Substitutions in a nanobody directed at the malonate decarboxylase delta subunit

The target was the delta subunit of malonate decarboxylase from Acidocella, or possibly one domain of it. The site lay mainly on β-strands and an adjoining loop, where polar and charged side chains mingled with aliphatic ones. Nothing was tested at the bench: all structures and all effects on binding were computed.

Target sequence: MEQFQIRIEPARPAPGGRRLASLGVNASGNLELLVERSLPPGEAVFDIATAATGFRDLWEAVISDLCARLPVGGLHFSINDGGARPDVVGLRLMQGAALMEQPA

Starting nanobody (VHH, 124 residues): QVQLQESGGGLVQAGGSLRLSCAASEHSDGVRSAGWFRQAPGKEREFVAAIRLFNGVTYYADSVKGRFTISRDNAKRTQYLQMSSLKPEDTAVYYCAARDLSYIRRSPSDYDYWGQGTQVTVSS

Residues are numbered sequentially along each chain, without an antibody numbering scheme. In the starting model, the binder's CDR2 met the target's strands through R52, F54, N55 and V57, while L101, S102 and Y103 of CDR3 lay around target E36, S38 and L39. Each candidate was made from, and compared with, the best design so far, called the working design. All substitutions were in the binder.

Candidate 1. S107G removed a CDR3 serine that had no stable contact with the target. The binder bearing S107G was predicted to outperform the starting design, and it became the working design. The glycine made no lasting contact either, although binder N55 now rested against target N80. Glycine may have let CDR3 settle more favorably, but the local contacts did not explain the gain.

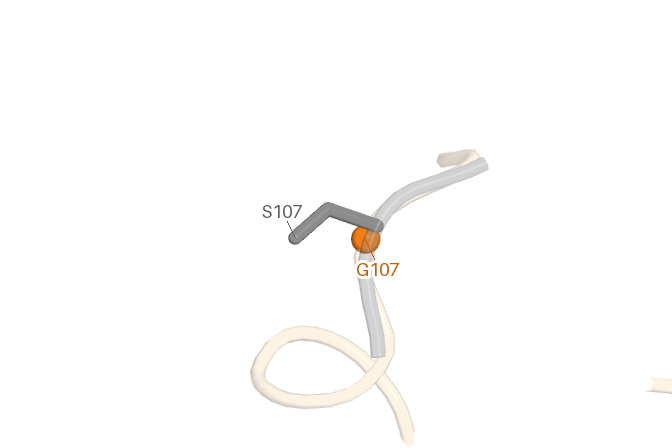
Close-up of S107G, with the old side chain in gray and the new in orange; target residues, blue in these views, are too distant to be drawn here. The close-ups each come from a single predicted structure, whose polar contacts are dashed; the text goes by what most predictions agree on, which may be fewer bonds.

Candidate 2. R32K replaced a CDR1 arginine that only grazed target L20, L34 and E36. The sequence containing R32K was predicted to bind far more loosely and was not kept. It could not be placed reliably on the target. Lysine preserves the charge, so the arginine's reach or its flat guanidinium group may have mattered, although such light contacts did not account for so large a loss.

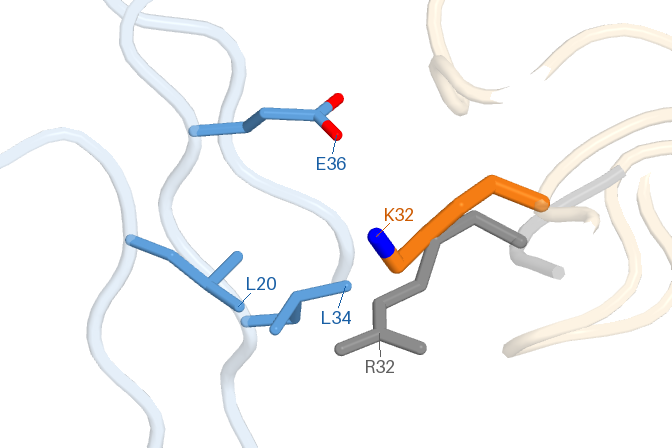
R32K beside target L20, L34 and E36.

Candidate 3. F54Y added a hydroxyl to the CDR2 ring that nestled among target E32, L33, L34, S78 and I79. For F54Y, computed binding was much lower, and the phenylalanine stayed. No dependable binding mode emerged. The ring probably occupied a close-fitting spot with no room or hydrogen-bond partner for an added polar group.

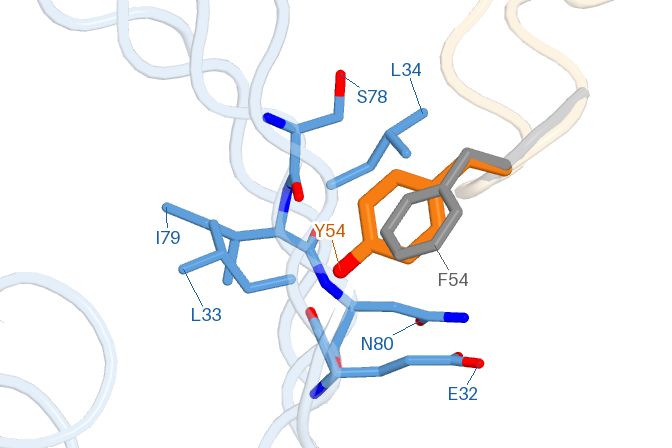
F54Y with target E32, L33, L34, S78, I79 and N80.

Candidate 4. Y59R exchanged a CDR2 tyrosine that hydrogen-bonded to target D47. The binder bearing Y59R fell far short of the working design in the prediction and was discarded. Its position on the target was uncertain. Arginine could in principle pair with an aspartate, but its flexible chain may have been a poor substitute for a rigid ring holding a hydroxyl in place.

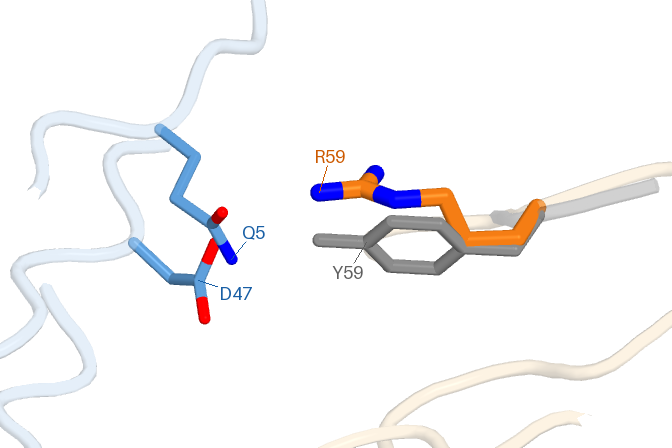
Y59R near target Q5 and D47.

Candidate 5. R52I/Y103S changed both CDR2 and CDR3. R52 had lain against target D47 and formed a salt bridge with it, while Y103 had hydrogen-bonded to target R7 and covered L39, V45 and H76. The sequence containing both was predicted to bind more tightly and became the working design. I52 still leaned on D47, without the salt bridge, and S103 touched only H76. Elsewhere, binder R32 gained a salt bridge to target E36, V57 reached target A49, and T58 formed a backbone hydrogen bond with target Q3, while F54 lost touch with target I79. Smaller side chains may have let the binder seat itself better, but neither substitution could be credited separately.

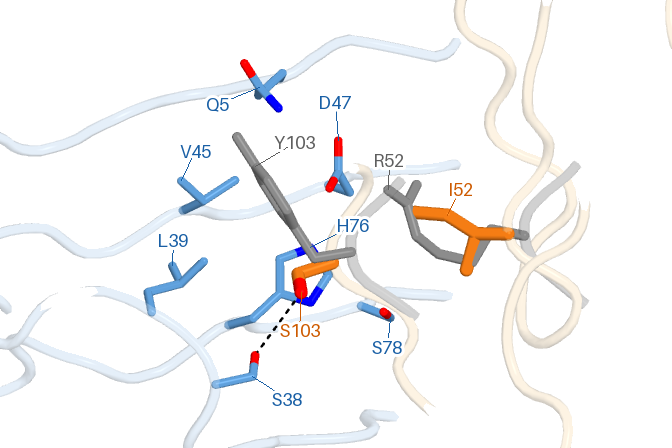
R52I/Y103S with target Q5, S38, L39, V45, D47, H76 and S78.

Candidate 6. R32Y replaced the arginine that now lay against target L20 and formed a salt bridge with E36. For R32Y, predicted binding was much lower, so it was set aside. The binder shifted on the target, and Y32 found no stable contact. Binder Y59 also lost its packing against target Q5, and S102 lost a hydrogen bond to E36. Together with the lysine result, this suggested that the position depended on arginine's particular shape and bonding, beyond bulk or charge alone.

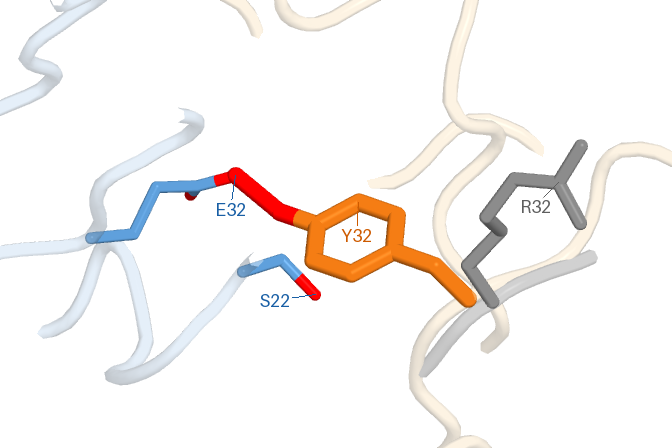
R32Y with target S22 and E32.

Candidate 7. G56H put a side chain on a CDR2 glycine that only brushed target Q3. The binder bearing G56H was predicted to perform about like the working design, and the glycine was retained. Histidine made the same marginal contact with Q3. It probably pointed largely into solvent, where it neither helped nor interfered.

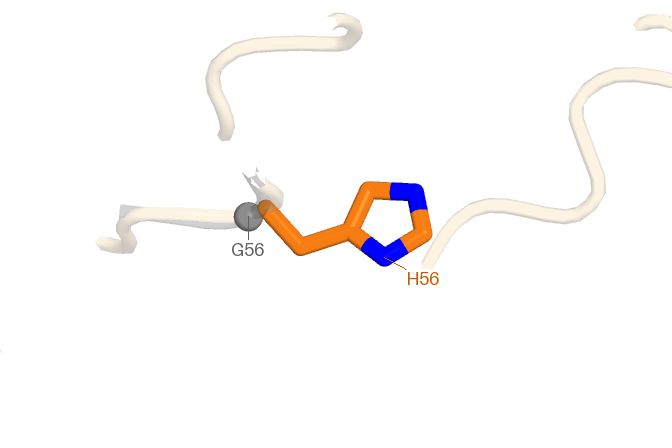
G56H, with no target residue near enough to be drawn.

Candidate 8. F54Y/S102R altered F54, which sat among target E32, L33, L34 and S78 with a backbone hydrogen bond to N80, and S102, which held target E36 through backbone and side-chain hydrogen bonds. The sequence containing the pair was expected to bind far more loosely and was dropped. No trustworthy arrangement of the complex was obtained. F54Y alone had been similarly damaging in an earlier background, so the effect of S102R remained unknown.

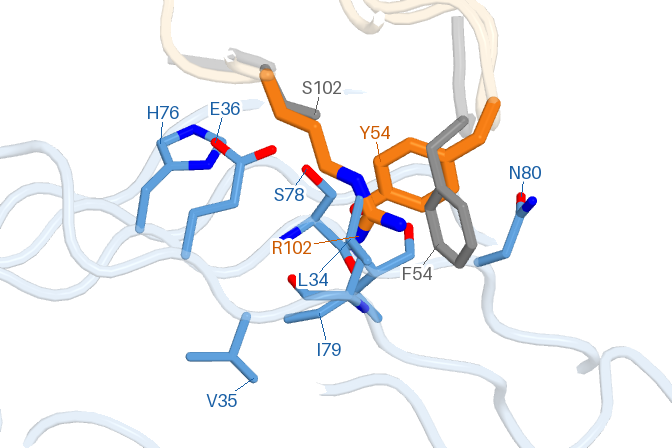
F54Y/S102R with target L34, V35, E36, H76, S78, I79 and N80.

Candidate 9. N55Y/L101K replaced N55, which hydrogen-bonded to the backbone of target D47 and I79 and touched A49 and N80, and L101, which rested on target S38. For N55Y/L101K, modelled binding was much lower, and neither substitution was kept. The binder's placement was unresolved. Tyrosine could hardly reproduce the bonding of a compact amide, and lysine put a charge where leucine had packed, so either or both might have been responsible.

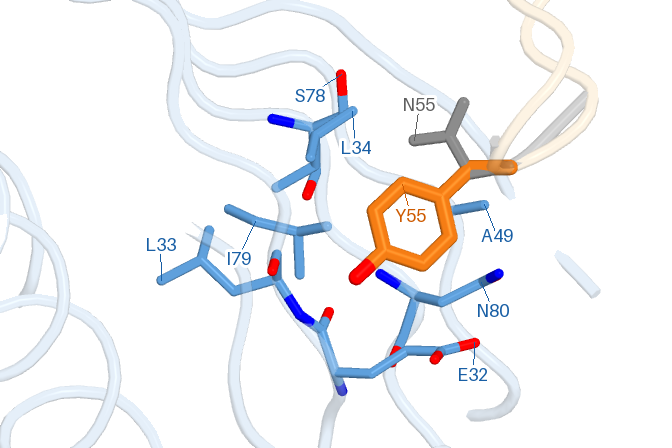
N55Y with target E32, L33, L34, A49, S78, I79 and N80.

Candidate 10. S103L enlarged the CDR3 serine that touched target H76. The binder bearing S103L was predicted to outperform the working design and took its place. Leucine kept the H76 contact and also reached target L39, although the salt bridge from binder R32 to target E36 and the packing of Y59 against target Q5 were lost. A medium-sized aliphatic side chain probably covered this partly hydrophobic patch better than serine did. Leucine was never compared directly with the original tyrosine.

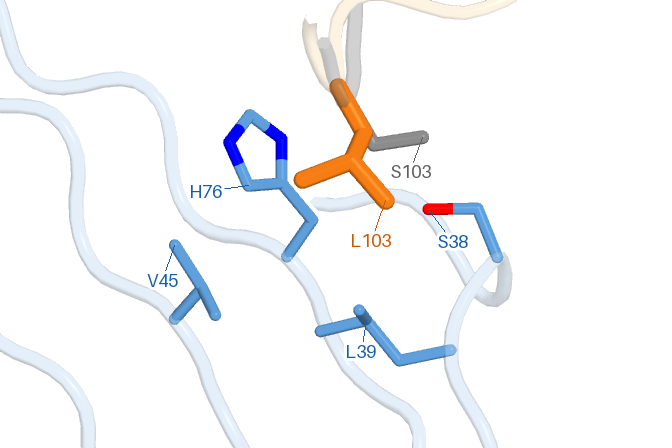
S103L with target S38, L39, V45 and H76.

Candidate 11. I52F introduced an aromatic ring in place of the isoleucine lying against target D47. The sequence containing I52F was predicted to bind far more loosely, and isoleucine remained. The model could not settle on a binding mode. The broad, rigid ring may have crowded a space that could accept either a compact isoleucine or a flexible arginine.

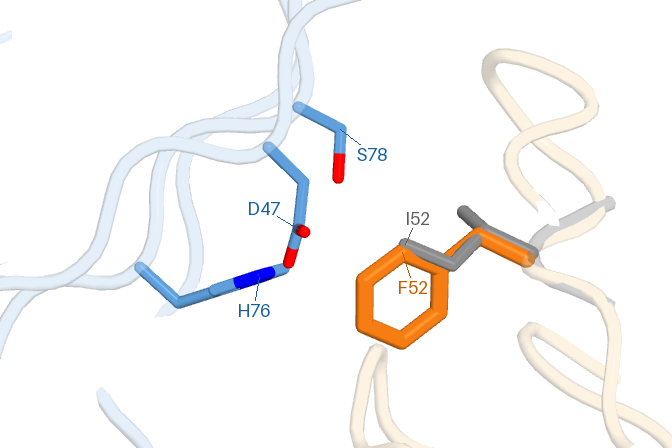
I52F near target D47, H76 and S78.

Candidate 12. F54S removed the ring that lay among target E32, L33, L34 and S78. For F54S, computed binding was much lower, and it was rejected. No convincing complex was modelled. Serine would leave most of the ring's space unfilled. Since tyrosine had also fared badly, the spot appeared to require both the size and the nonpolar character of phenylalanine.

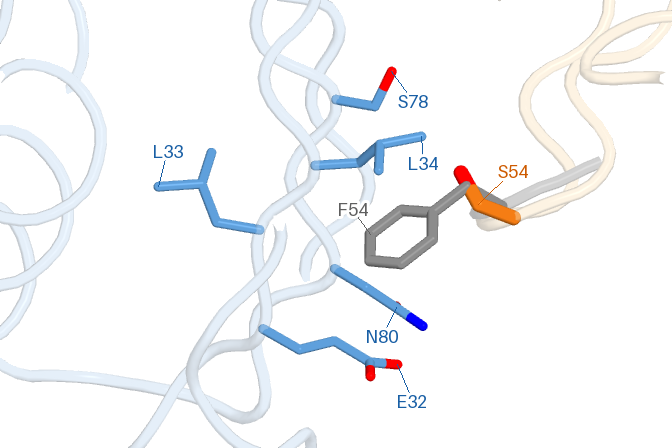
F54S with target E32, L33, L34, S78 and N80.

Candidate 13. F54S/G56Y removed the same ring from among target E32, L33, L34 and S78 and added one at G56, which skimmed target Q3. The binder bearing F54S/G56Y was predicted to underperform the working design by a wide margin and was not adopted. Its orientation was again uncertain. F54S alone was enough for such a loss, and a nearby tyrosine evidently did not compensate.

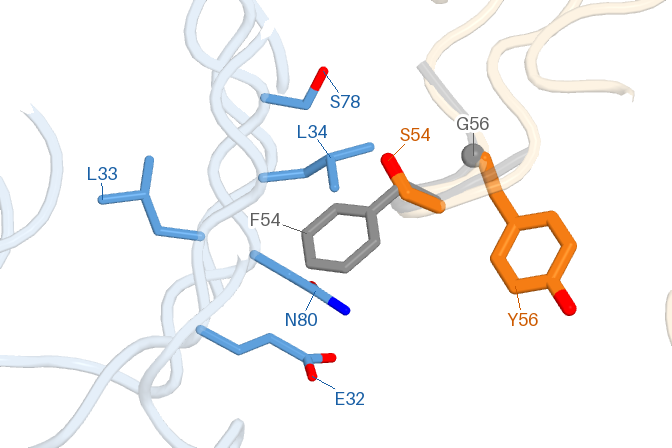
F54S/G56Y with target E32, L33, L34, S78 and N80.

Candidate 14. R32S/D100E changed R32, by then only lightly touching target L20, L34 and E36, and D100 of CDR3, which grazed E36. The sequence containing both was predicted to bind more loosely and was not carried forward. S32 and E100 each made only glancing contact with E36. Loss of the arginine, or a longer acidic side chain near the target glutamate, could have contributed, but the two effects were not separated.

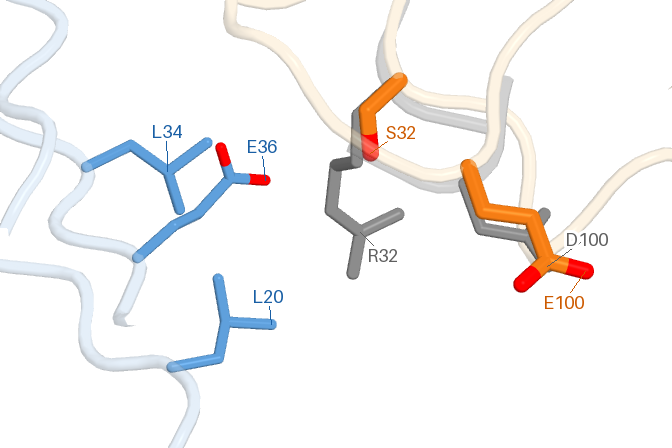
R32S/D100E beside target L20, L34 and E36.

Candidate 15. N55L swapped the asparagine that hydrogen-bonded to the backbone of target D47 and I79, and touched A49, I79 and N80, for a nonpolar residue of similar size. For N55L, predicted binding was much lower, and the asparagine stayed. Leucine fitted against target D47, A49, S78, I79 and N80, but without the hydrogen bonds. Binder T58 and Y59 lost hydrogen bonds to target Q3 and Q5, respectively, and binder R105 came close to the like-charged target R7. The amide had probably fixed CDR2 against the target's backbone in a way that packing could not replace.

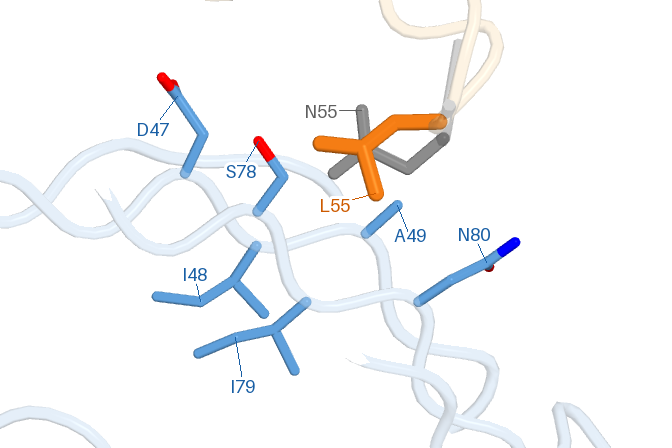
N55L with target D47, I48, A49, S78, I79 and N80.

Candidate 16. N55F/V57Q replaced the same backbone-bonding asparagine together with V57, which lay against target Q3, D47 and A49. The binder bearing N55F/V57Q fell far below the working design in the prediction and was discarded. It could not be positioned with confidence. Loss of the amide was a plausible cause, given N55L, although the longer, polar side chain at position 57 might also have contributed.

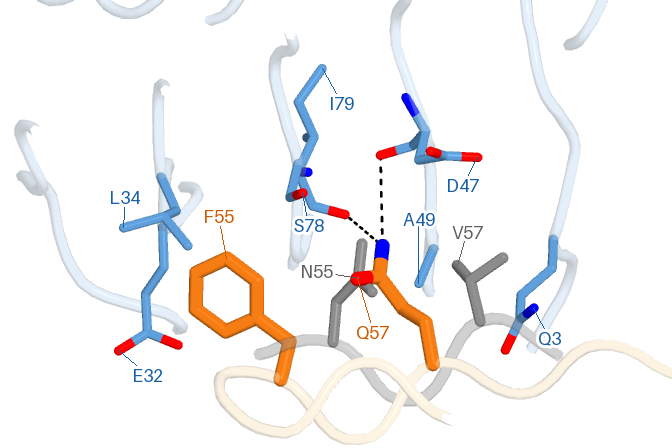
N55F/V57Q with target Q3, E32, L34, D47, A49, S78 and I79.

Candidate 17. F54H/S102L changed the ring seated among target E32, L33, L34 and S78 and the serine hydrogen-bonded to target E36. The sequence containing the pair was expected to bind far more loosely and was not kept. No reliable binding mode was found. Histidine is smaller and more polar than phenylalanine, and leucine lacks the serine hydroxyl, so either substitution could have disturbed the interface.

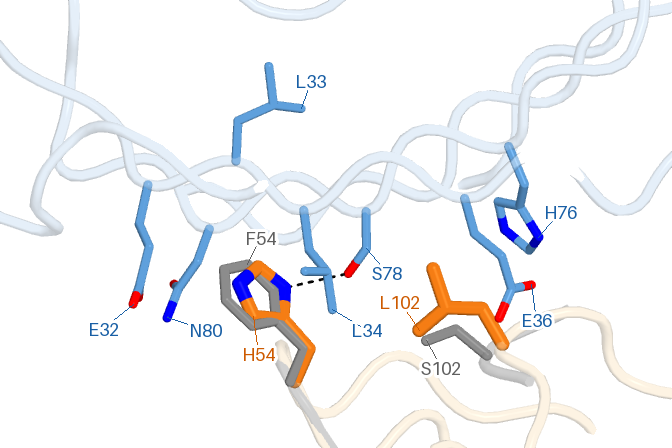
F54H/S102L with target E32, L33, L34, E36, H76, S78 and N80.

Candidate 18. S109D placed a negative charge at a CDR3 serine with no stable target contact. For S109D, modelled binding was essentially steady, and the working design was left unchanged. The aspartate likewise stayed clear of the target, which probably explained why its charge made little difference.

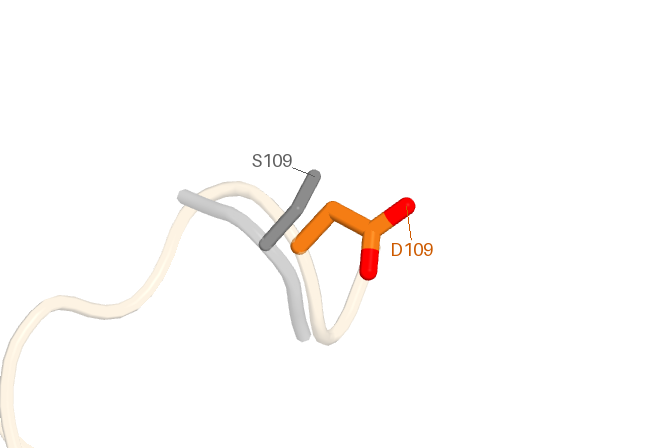
S109D, with no target residue close enough to be drawn.

Candidate 19. Y59W replaced the tyrosine that now hydrogen-bonded to target Q5 and D47. The binder bearing Y59W was predicted to underperform the working design and was not adopted. Tryptophan made no lasting contact with the target. Considered alongside Y59R, this suggested that the precisely placed phenolic hydroxyl mattered, and that neither another ring nor another hydrogen-bond donor reproduced it.

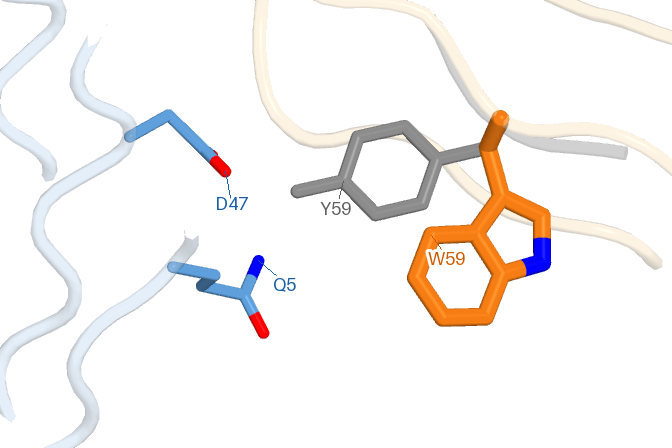
Y59W near target Q5 and D47.

The best design overall was candidate 10, which carried R52I/Y103L/S107G relative to the start. It was predicted to bind far better than the starting nanobody, and its interface was modelled with confidence.

Final sequence: QVQLQESGGGLVQAGGSLRLSCAASEHSDGVRSAGWFRQAPGKEREFVAAIILFNGVTYYADSVKGRFTISRDNAKRTQYLQMSSLKPEDTAVYYCAARDLSLIRRGPSDYDYWGQGTQVTVSS

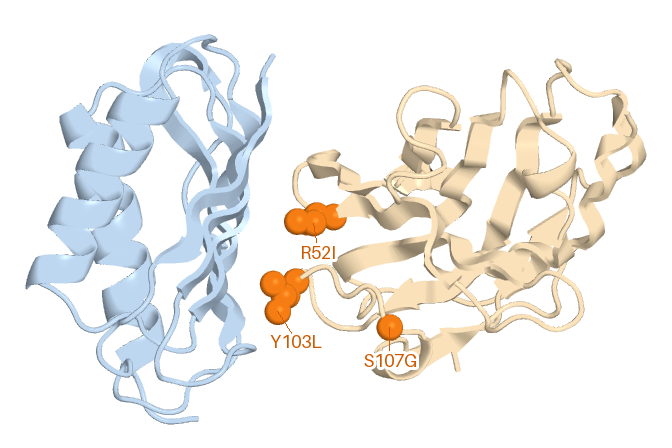
The whole final complex, with the target in pale blue, the binder in pale orange and the side chains that differ from the start as orange spheres.

For this target, the predictions favored a binder with CDR2 fitted closely to the strands. That fit called for phenylalanine at 54 among target E32, L33, L34 and S78, asparagine at 55 bonding to the backbone of target D47 and I79, and tyrosine at 59 bonding to target Q5 and D47. Isoleucine at 52 served beside D47 without a salt bridge, while V57 and T58 engaged target Q3. In CDR3, the predictions favored leucine over serine at 103, against target L39 and H76, and glycine at 107. S102 bonded to target E36 and L101 rested on target S38, although neither was varied alone. Arginine was preferred at 32 despite its light final contacts. The predictions argued against making position 54 smaller or more polar, trading the hydrogen bonds of 55 or 59 for hydrophobic bulk, and placing phenylalanine at 52. The peripheral positions 56 and 109 accepted histidine and aspartate, respectively, with no predicted gain.